A phenylalanine on a helix stood out at the binding site of the target, a DUF4286 family protein from Chloroflexota. The starting antibody Fv surrounded it with hydrophobic heavy-chain residues, while its light chain mainly met a neighbouring strand bearing tyrosine and glutamates.

Target sequence: MAIVQRRVFYGKVGAADELVGWANEMYALIKTHNPSISYRVMSDHQSGRTDRVVAEIEVDSLADLDSMLSSLMEDEDLNAKFGEHFGKLGNLIEYAEVEQWTIH

Starting design: VH: QVQLVQSGAEVKKPGASVKVSCKASGYTFKNYDINWMRQAPGQGLEWMGWILPRWKFTTYADKFQGRVTFTLDTSISTAYMELSRLRSDDTAVYYCARPTEEFFFSSPLDIWGQGTLVTVSS VL: DVVMTQSPLSLPVTLGQPASISCRSSQSRPEPYAEKALHWYLQKPGQSPQLLIYEASNRASGVPDRFSGSGSGTDFTLKISRVEAEDVGVYYCMQMFANSVTFGQGTKLEIK

Predicted complex (target, then binder):
Amino acid sequence: MAIVQRRVFYGKVGAADELVGWANEMYALIKTHNPSISYRVMSDHQSGRTDRVVAEIEVDSLADLDSMLSSLMEDEDLNAKFGEHFGKLGNLIEYAEVEQWTIH
Amino acid sequence: QVQLVQSGAEVKKPGASVKVSCKASGYTFKNYDINWMRQAPGQGLEWMGWILPRWKFTTYADKFQGRVTFTLDTSISTAYMELSRLRSDDTAVYYCARPTEEFFFSSPLDIWGQGTLVTVSS
Amino acid sequence: DVVMTQSPLSLPVTLGQPASISCRSSQSRPEPYAEKALHWYLQKPGQSPQLLIYEASNRASGVPDRFSGSGSGTDFTLKISRVEAEDVGVYYCMQMFANSVTFGQGTKLEIK
Repeated sequence: MAIVQRRVFYGKVGAADELVGWANEMYALIKTHNPSISYRVMSDHQSGRTDRVVAEIEVDSLADLDSMLSSLMEDEDLNAKFGEHFGKLGNLIEYAEVEQWTIH
Repeated sequence: QVQLVQSGAEVKKPGASVKVSCKASGYTFKNYDINWMRQAPGQGLEWMGWILPRWKFTTYADKFQGRVTFTLDTSISTAYMELSRLRSDDTAVYYCARPTEEFFFSSPLDIWGQGTLVTVSS
Repeated sequence: DVVMTQSPLSLPVTLGQPASISCRSSQSRPEPYAEKALHWYLQKPGQSPQLLIYEASNRASGVPDRFSGSGSGTDFTLKISRVEAEDVGVYYCMQMFANSVTFGQGTKLEIK
């Protein structure tokens, strides 16, 4: 059964567009390592949390996702890009949540 | 058991550096950040920053920027905190801690090391 | 920049009586962010801090139900319904945001 890992980023005031760009760049790096994955990035459409951004990735298991991320860390160029992008996240958000959902 | 075990007490002179180790066991080391705090005698807790082992990203609290360095040895699941140019007011117990959740910035610190007393005196 | 202010700083309590500790953040955050980031710790004499309450109101694993947390916005409260001898120590609130982690000054709970 597939798993969706859903990350909810609660952005600082005015951060939504930059968070969308950030999330798309991060998942593009993951997709470079595993072209078969699917992901989507969504922003809040006027529901009261206008700087909230949600990113979802579908994987066969969380262990597979962990393996993909570990391999990215071992690649010197990809690790550097992840570090640069991850560093930007702390300046864009107040906090983040992660959820795991089973697809039936 | 999930544990963080720190190196022993140190006595240093002003101007020296100290490197405190924090060895993790019982969990996947690279998935949880390691936070560093200190507590001067009779004082409260002060956050120094954190390191995320998976991507080796570090964040230092502004007060310590330029004097503190966090490093890792992932082969032995160990984090290090090095504080340079020590002053007498750096005398404190230094703690490492990890959060309850993987990859979260605001998740509470659940597991703490036992603390390392660093004494800076002439 | 966030300052967490605890009151009282010293709390002598008779065994079996209730205790209450307040924590105030200097900065307002939109809900639910302040609550999600707010945690309580107990540091018993000679020990490392231990997590008591996370996200303002949730008891950590193994924490007795005589401990409870509440609050929102900038004002948070930790309550102990009946103080026991093992509850002696220093209580800290902490607010943990992505790049900003701040502890309160601590509240020393002692048995009269």

Every structure, gain, loss and tie described here was computed rather than measured. Residues are numbered sequentially along each chain, not by an antibody scheme. Each step edited the parent sequence, meaning the best design up to that point.

## Step 1: heavy-chain Phe57Leu

With Phe57Leu, the predicted interaction with the target benefited. Both side chains at this CDR-H2 position lay against Phe86 and Gly87 on the target helix, so the contacts did not explain the gain. Leucine may simply have fitted that surface more comfortably. The edit was carried forward.

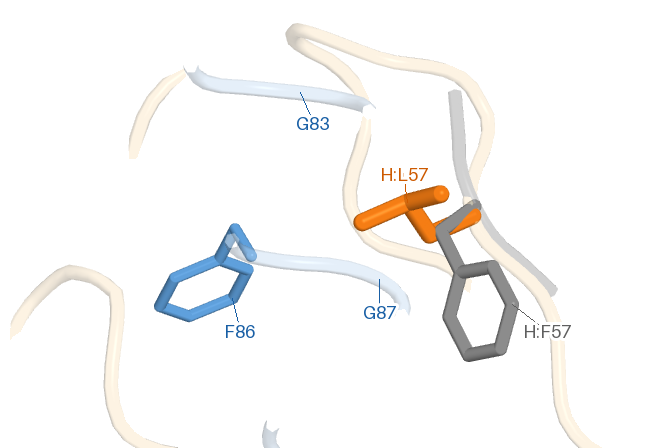
Heavy-chain Phe57Leu, with the old side chain gray, the new one orange, and target Gly83, Phe86 and Gly87 blue. Dashes in these pictures mark polar contacts in a single prediction; only those that persist from model to model count as bonds in the text.

## Step 2: light-chain Lys36Arg

With Lys36Arg in place, the binder was predicted to match the parent sequence. In CDR-L1, arginine preserved the packing against target Tyr95 and Glu97 and, being positive too, the salt bridge to Glu97. A backbone hydrogen bond to Tyr95 disappeared. Lysine stayed.

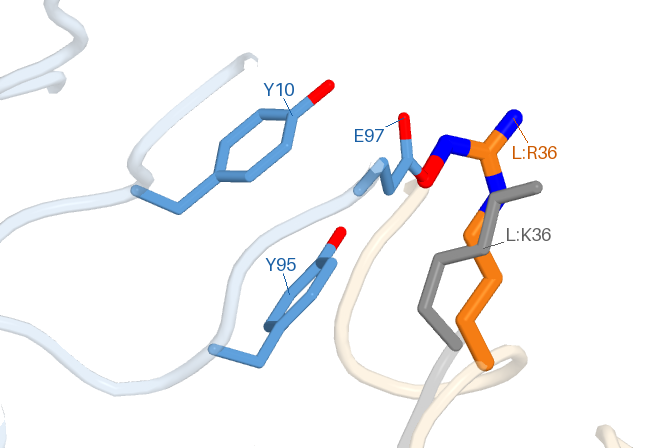
Light-chain Lys36Arg beside target Tyr10, Tyr95 and Glu97.

## Step 3: heavy-chain Phe104Trp

For Phe104Trp against the parent sequence, the computed result was roughly a tie. The larger CDR-H3 ring still touched target Arg7 and Ala96 but exchanged Phe9 for Val98, while neighbouring binder residues lost contacts. The edit was not kept.

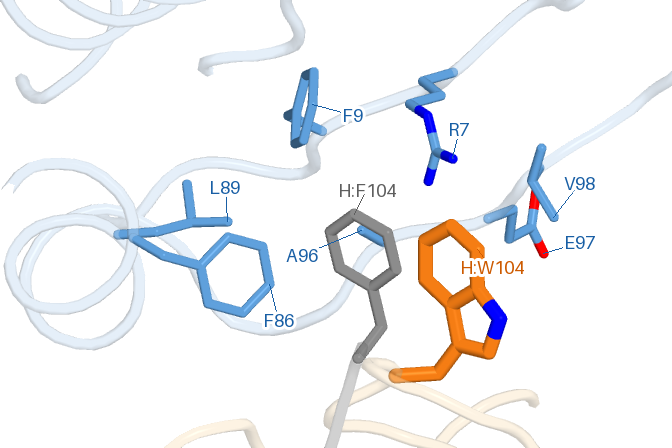
Heavy-chain Phe104Trp among target residues including Arg7, Phe9, Ala96 and Val98.

## Step 4: heavy-chain Trp55His

In the presence of Trp55His, modelled binding appeared greatly diminished. The CDR-H2 tryptophan had covered target Asn79, Phe82, Gly83 and Phe86 and hydrogen-bonded to Asn79. Histidine was probably too small and polar to replace it, though the variant could not be placed reliably on the target. Tryptophan stayed.

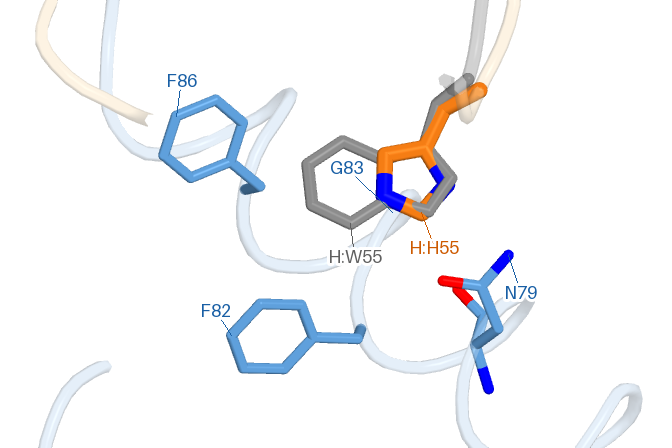
Heavy-chain Trp55His with target Asn79, Phe82, Gly83 and Phe86.

## Step 5: heavy-chain Arg54Asn

Had Arg54Asn gone ahead, it would have replaced the parent sequence with a weaker predicted binder. This CDR-H2 arginine rested against target Met73, whereas asparagine only grazed Met73 and Asn79, and some CDR-H3 packing vanished too. Arginine had no salt bridge in the parent model, so its reach may have mattered more than its charge.

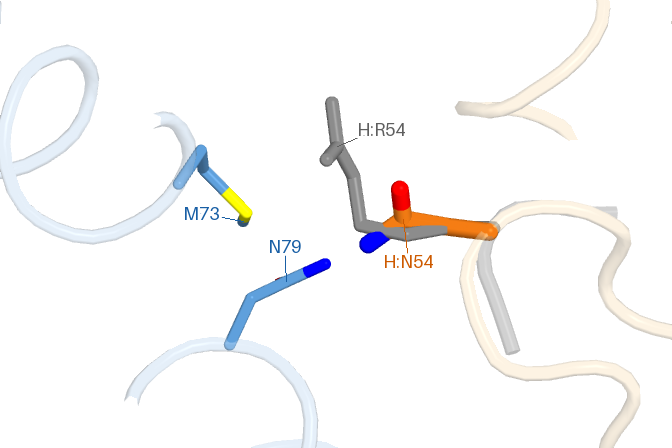
Heavy-chain Arg54Asn near target Met73 and Asn79.

## Step 6: light-chain Lys36Thr

Next to the parent sequence, the Lys36Thr variant was predicted to bind about equally well. Threonine kept contact with target Tyr95 but gave up the salt bridge to Glu97, suggesting that this charge pair was dispensable. The parent sequence was unchanged.

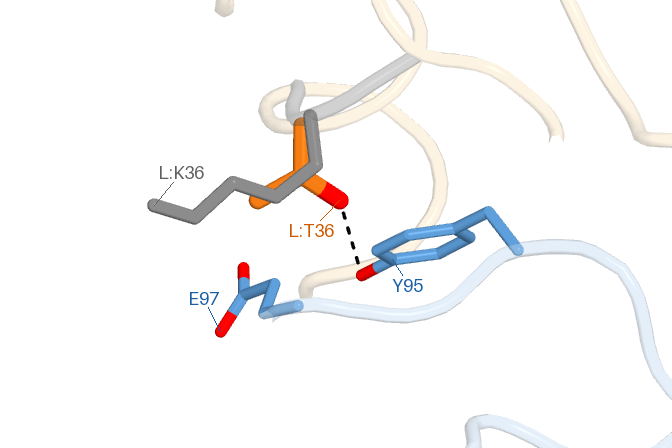
Light-chain Lys36Thr beside target Tyr95 and Glu97.

## Step 7: heavy-chain Trp55Leu

The computed interaction between the target and the Trp55Leu variant suffered badly, and the edit was dropped. No dependable bound structure emerged. Leucine is hydrophobic but lacks tryptophan's broad ring and side-chain hydrogen-bond donor, so hydrophobicity alone seemed insufficient against the target helix.

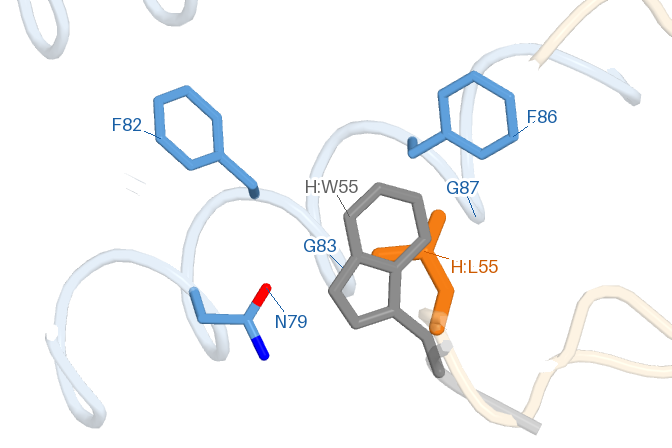
Heavy-chain Trp55Leu, overlaid on the parent's pose, with target Asn79, Phe82, Gly83 and Phe86.

## Step 8: light-chain Asn99Tyr

With Asn99Tyr in place, the binder was expected to perform much like the parent sequence. In CDR-L3, tyrosine still lay against target Gly90 and hydrogen-bonded to its backbone. The bond to target Asn91 was lost without evident net cost. Asparagine stayed.

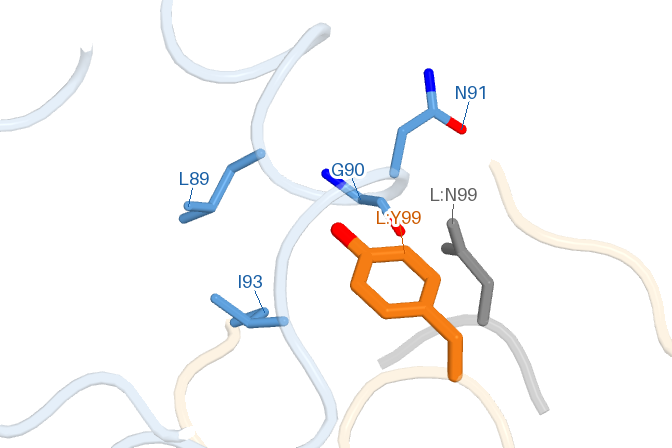
Light-chain Asn99Tyr with target Leu89, Gly90, Asn91 and Ile93.

## Step 9: light-chain Phe97Ala

Comparing Phe97Ala with the parent sequence gave about equivalent predicted binding. The CDR-L3 ring had leaned on target Glu94, which alanine scarcely reached, while light-chain Tyr33 gained a hydrogen bond to that glutamate's backbone. The ring apparently contributed little. The edit was not adopted.

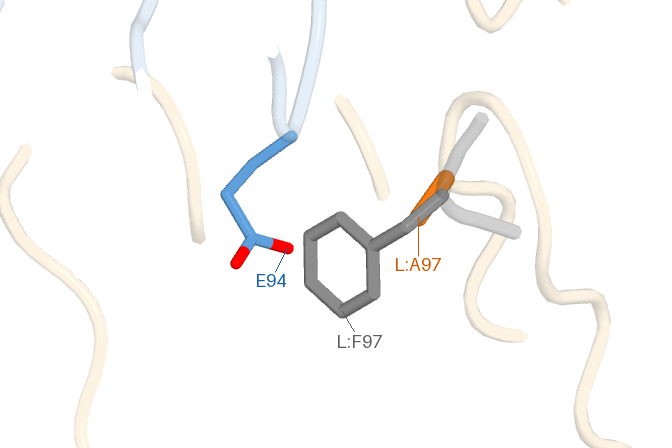
Light-chain Phe97Ala near target Glu94.

## Step 10: heavy-chain Ser106Pro

In the presence of Ser106Pro, computed binding appeared essentially unaffected. Proline kept this CDR-H3 position against target Tyr95 but, having no donor, lost serine's hydrogen bond to the backbone of target Ala96. New packing of heavy-chain Phe105 on Ala96 may have compensated. Serine stayed.

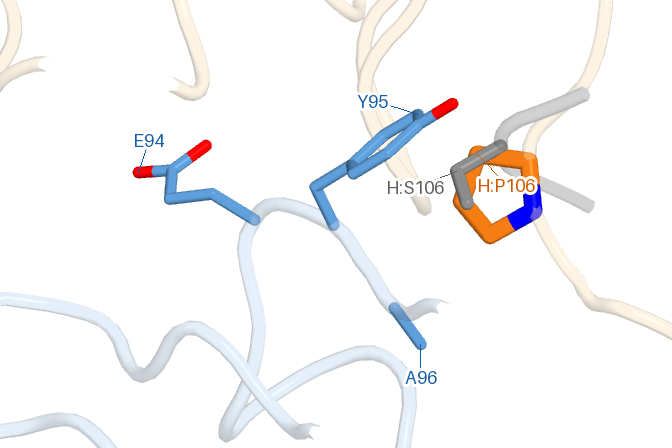
Heavy-chain Ser106Pro beside target Glu94, Tyr95 and Ala96.

## Step 11: heavy-chain Trp55Tyr

Had Trp55Tyr been adopted, predicted binding would have fallen below that of the parent sequence. Tyrosine still met target Phe82 and Phe86 but lost Gly83 and the hydrogen bonding to Asn79. The penalty was milder than with histidine or leucine, suggesting that a large aromatic face did part of tryptophan's job.

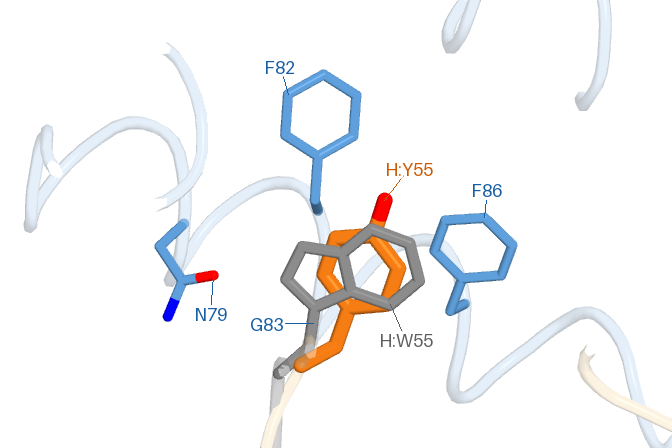
Heavy-chain Trp55Tyr, with the old binder overlaid on the new pose, near target Asn79, Phe82, Gly83 and Phe86.

## Step 12: heavy-chain Trp55Met

Next to the parent sequence, the Trp55Met variant was predicted to bind far worse. Its placement was too uncertain for contacts to be read. A flexible thioether presumably could not reproduce a flat indole lying along the target helix. Tryptophan again stayed.

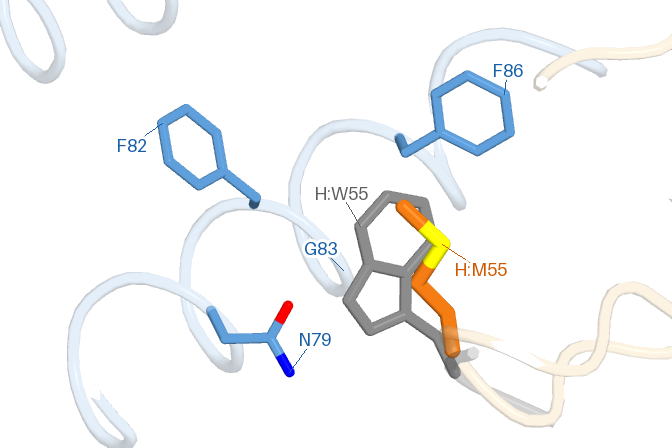
Heavy-chain Trp55Met, overlaid on the parent's pose, with target Asn79, Phe82, Gly83 and Phe86.

## Step 13: heavy-chain Phe105Gln

The modelled interaction between the target and the Phe105Gln variant benefited greatly. Phenylalanine in CDR-H3 had touched target Gly90 on the helix, whereas glutamine lay against Val98 on the strand. Heavy-chain Phe104 gained a backbone hydrogen bond to target Arg7, heavy-chain Ser106 paired backbone to backbone with target Ala96, and light-chain Ala37 met target Tyr95. Light-chain Arg29 lost its salt bridge to target Glu94.

Removing the bulky ring may have let the loop settle along the strand, so that much of the benefit came through neighbouring residues. The edit was carried forward.

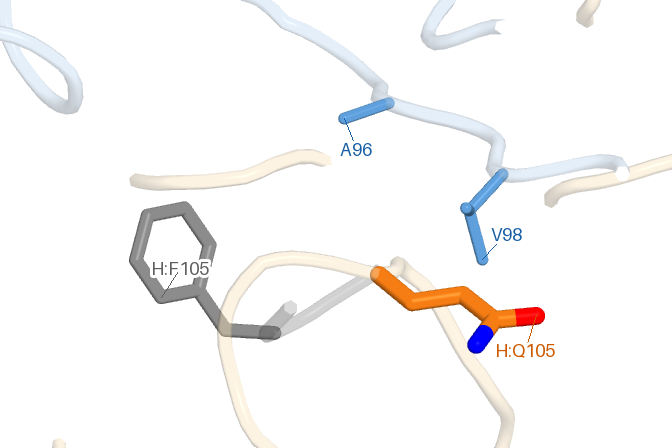
Heavy-chain Phe105Gln, with the old binder overlaid on the new pose, near target Ala96 and Val98.

## Step 14: light-chain Arg29Pro

With Arg29Pro in place, the binder was predicted to fall far short of the parent sequence. Arginine had only brushed target Arg49, and proline made no consistent contact. Further along CDR-L1, however, light-chain Pro32, Tyr33 and Ala37 lost their packing against target Tyr10, Glu94 and Tyr95, respectively. Proline's restricted backbone may have distorted the loop. Arginine stayed.

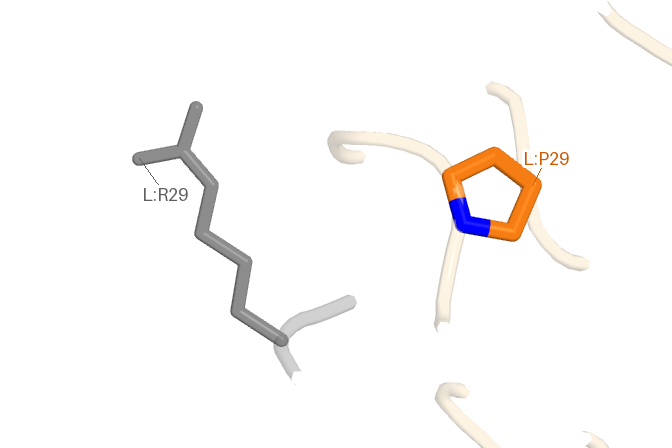
Light-chain Arg29Pro, with the old binder overlaid on the new pose and no target residue near enough to draw.

## Step 15: light-chain Phe97Leu

For Phe97Leu against the parent sequence, the computed result was an improvement. Phenylalanine had pressed against target Glu94, while leucine only skimmed Glu94 and Tyr95. Light-chain Tyr33 gained a hydrogen bond to Glu94, and light-chain Ala98 lost its packing there.

A smaller neighbour may have given the glutamate room for polar contact. Alanine had only tied, albeit in an earlier parent sequence, so shrinking the side chain was perhaps not the whole explanation. Leucine was carried forward.

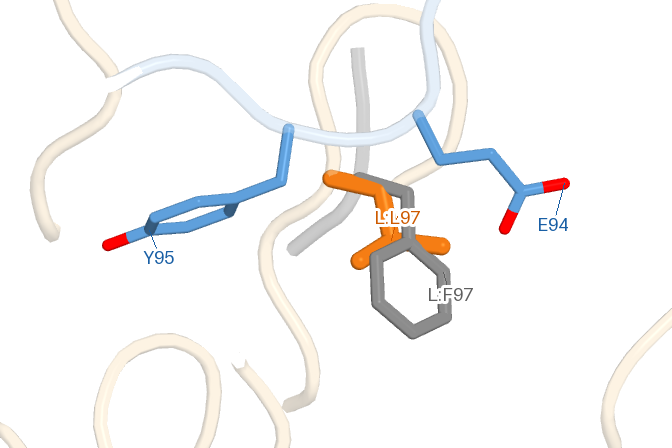
Light-chain Phe97Leu beside target Glu94 and Tyr95.

## Step 16: heavy-chain Ser106Pro

With Ser106Pro present in the updated parent sequence, predicted binding again appeared about the same. Proline sat against target Tyr95 and Ala96 without serine's hydrogen bonds. Heavy-chain Phe104 lost its bond to target Arg7 but reached target Leu89, so added packing may have offset the polar losses. Serine stayed.

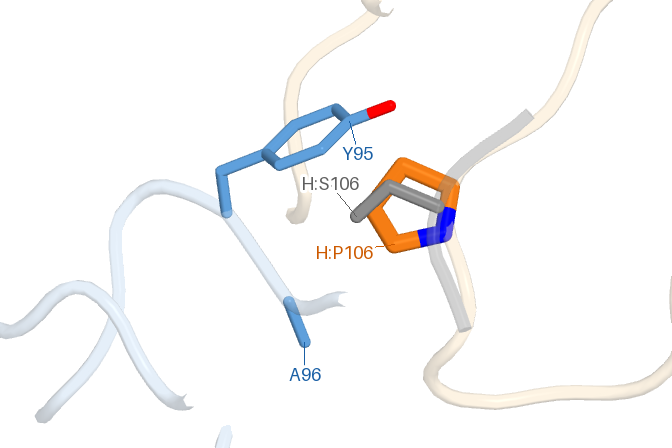
Heavy-chain Ser106Pro with target Tyr95 and Ala96.

## The final design and the target's preferences

The best design combined heavy-chain Phe57Leu + Phe105Gln with light-chain Phe97Leu, and was predicted to bind far better than the start.

Final sequence: VH: QVQLVQSGAEVKKPGASVKVSCKASGYTFKNYDINWMRQAPGQGLEWMGWILPRWKLTTYADKFQGRVTFTLDTSISTAYMELSRLRSDDTAVYYCARPTEEFFQSSPLDIWGQGTLVTVSS VL: DVVMTQSPLSLPVTLGQPASISCRSSQSRPEPYAEKALHWYLQKPGQSPQLLIYEASNRASGVPDRFSGSGSGTDFTLKISRVEAEDVGVYYCMQMLANSVTFGQGTKLEIK

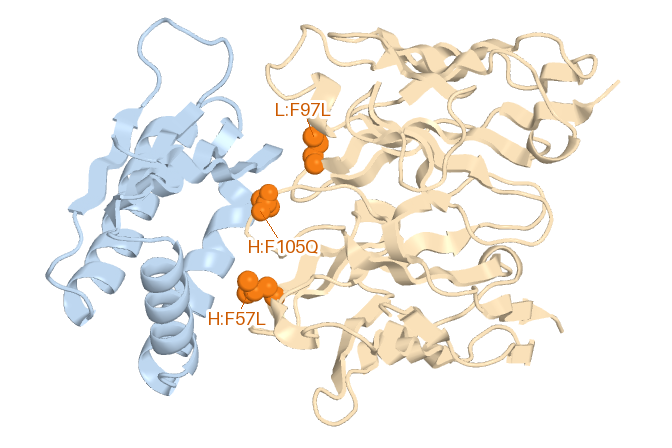
The whole final complex, with the target pale blue, the binder pale orange and the side chains that differ from the start as orange spheres.

Along the target helix, the predictions favored tryptophan at heavy-chain 55, spanning target Phe82, Gly83 and Phe86 and hydrogen-bonding to Asn79. Every replacement tried fared worse. Beside it, they preferred the long arginine at heavy-chain 54 against target Met73, and leucine at heavy-chain 57 against target Phe86 and Gly87.

Along the target strand from Glu94 to Val98, they favored glutamine at heavy-chain 105 and leucine at light-chain 97 over phenylalanine. Light-chain Tyr33 and backbone hydrogen bonds from light-chain Lys36 and Ala98 also supported this part of the modelled interface. Heavy-chain 104 and 106 and light-chain 36 and 99 tolerated the alternatives tried, without gain.

The predictions argued against replacing the tryptophan, shortening heavy-chain 54 to asparagine, or placing proline at light-chain 29, where a residue that hardly met the target still seemed to shape a loop that did.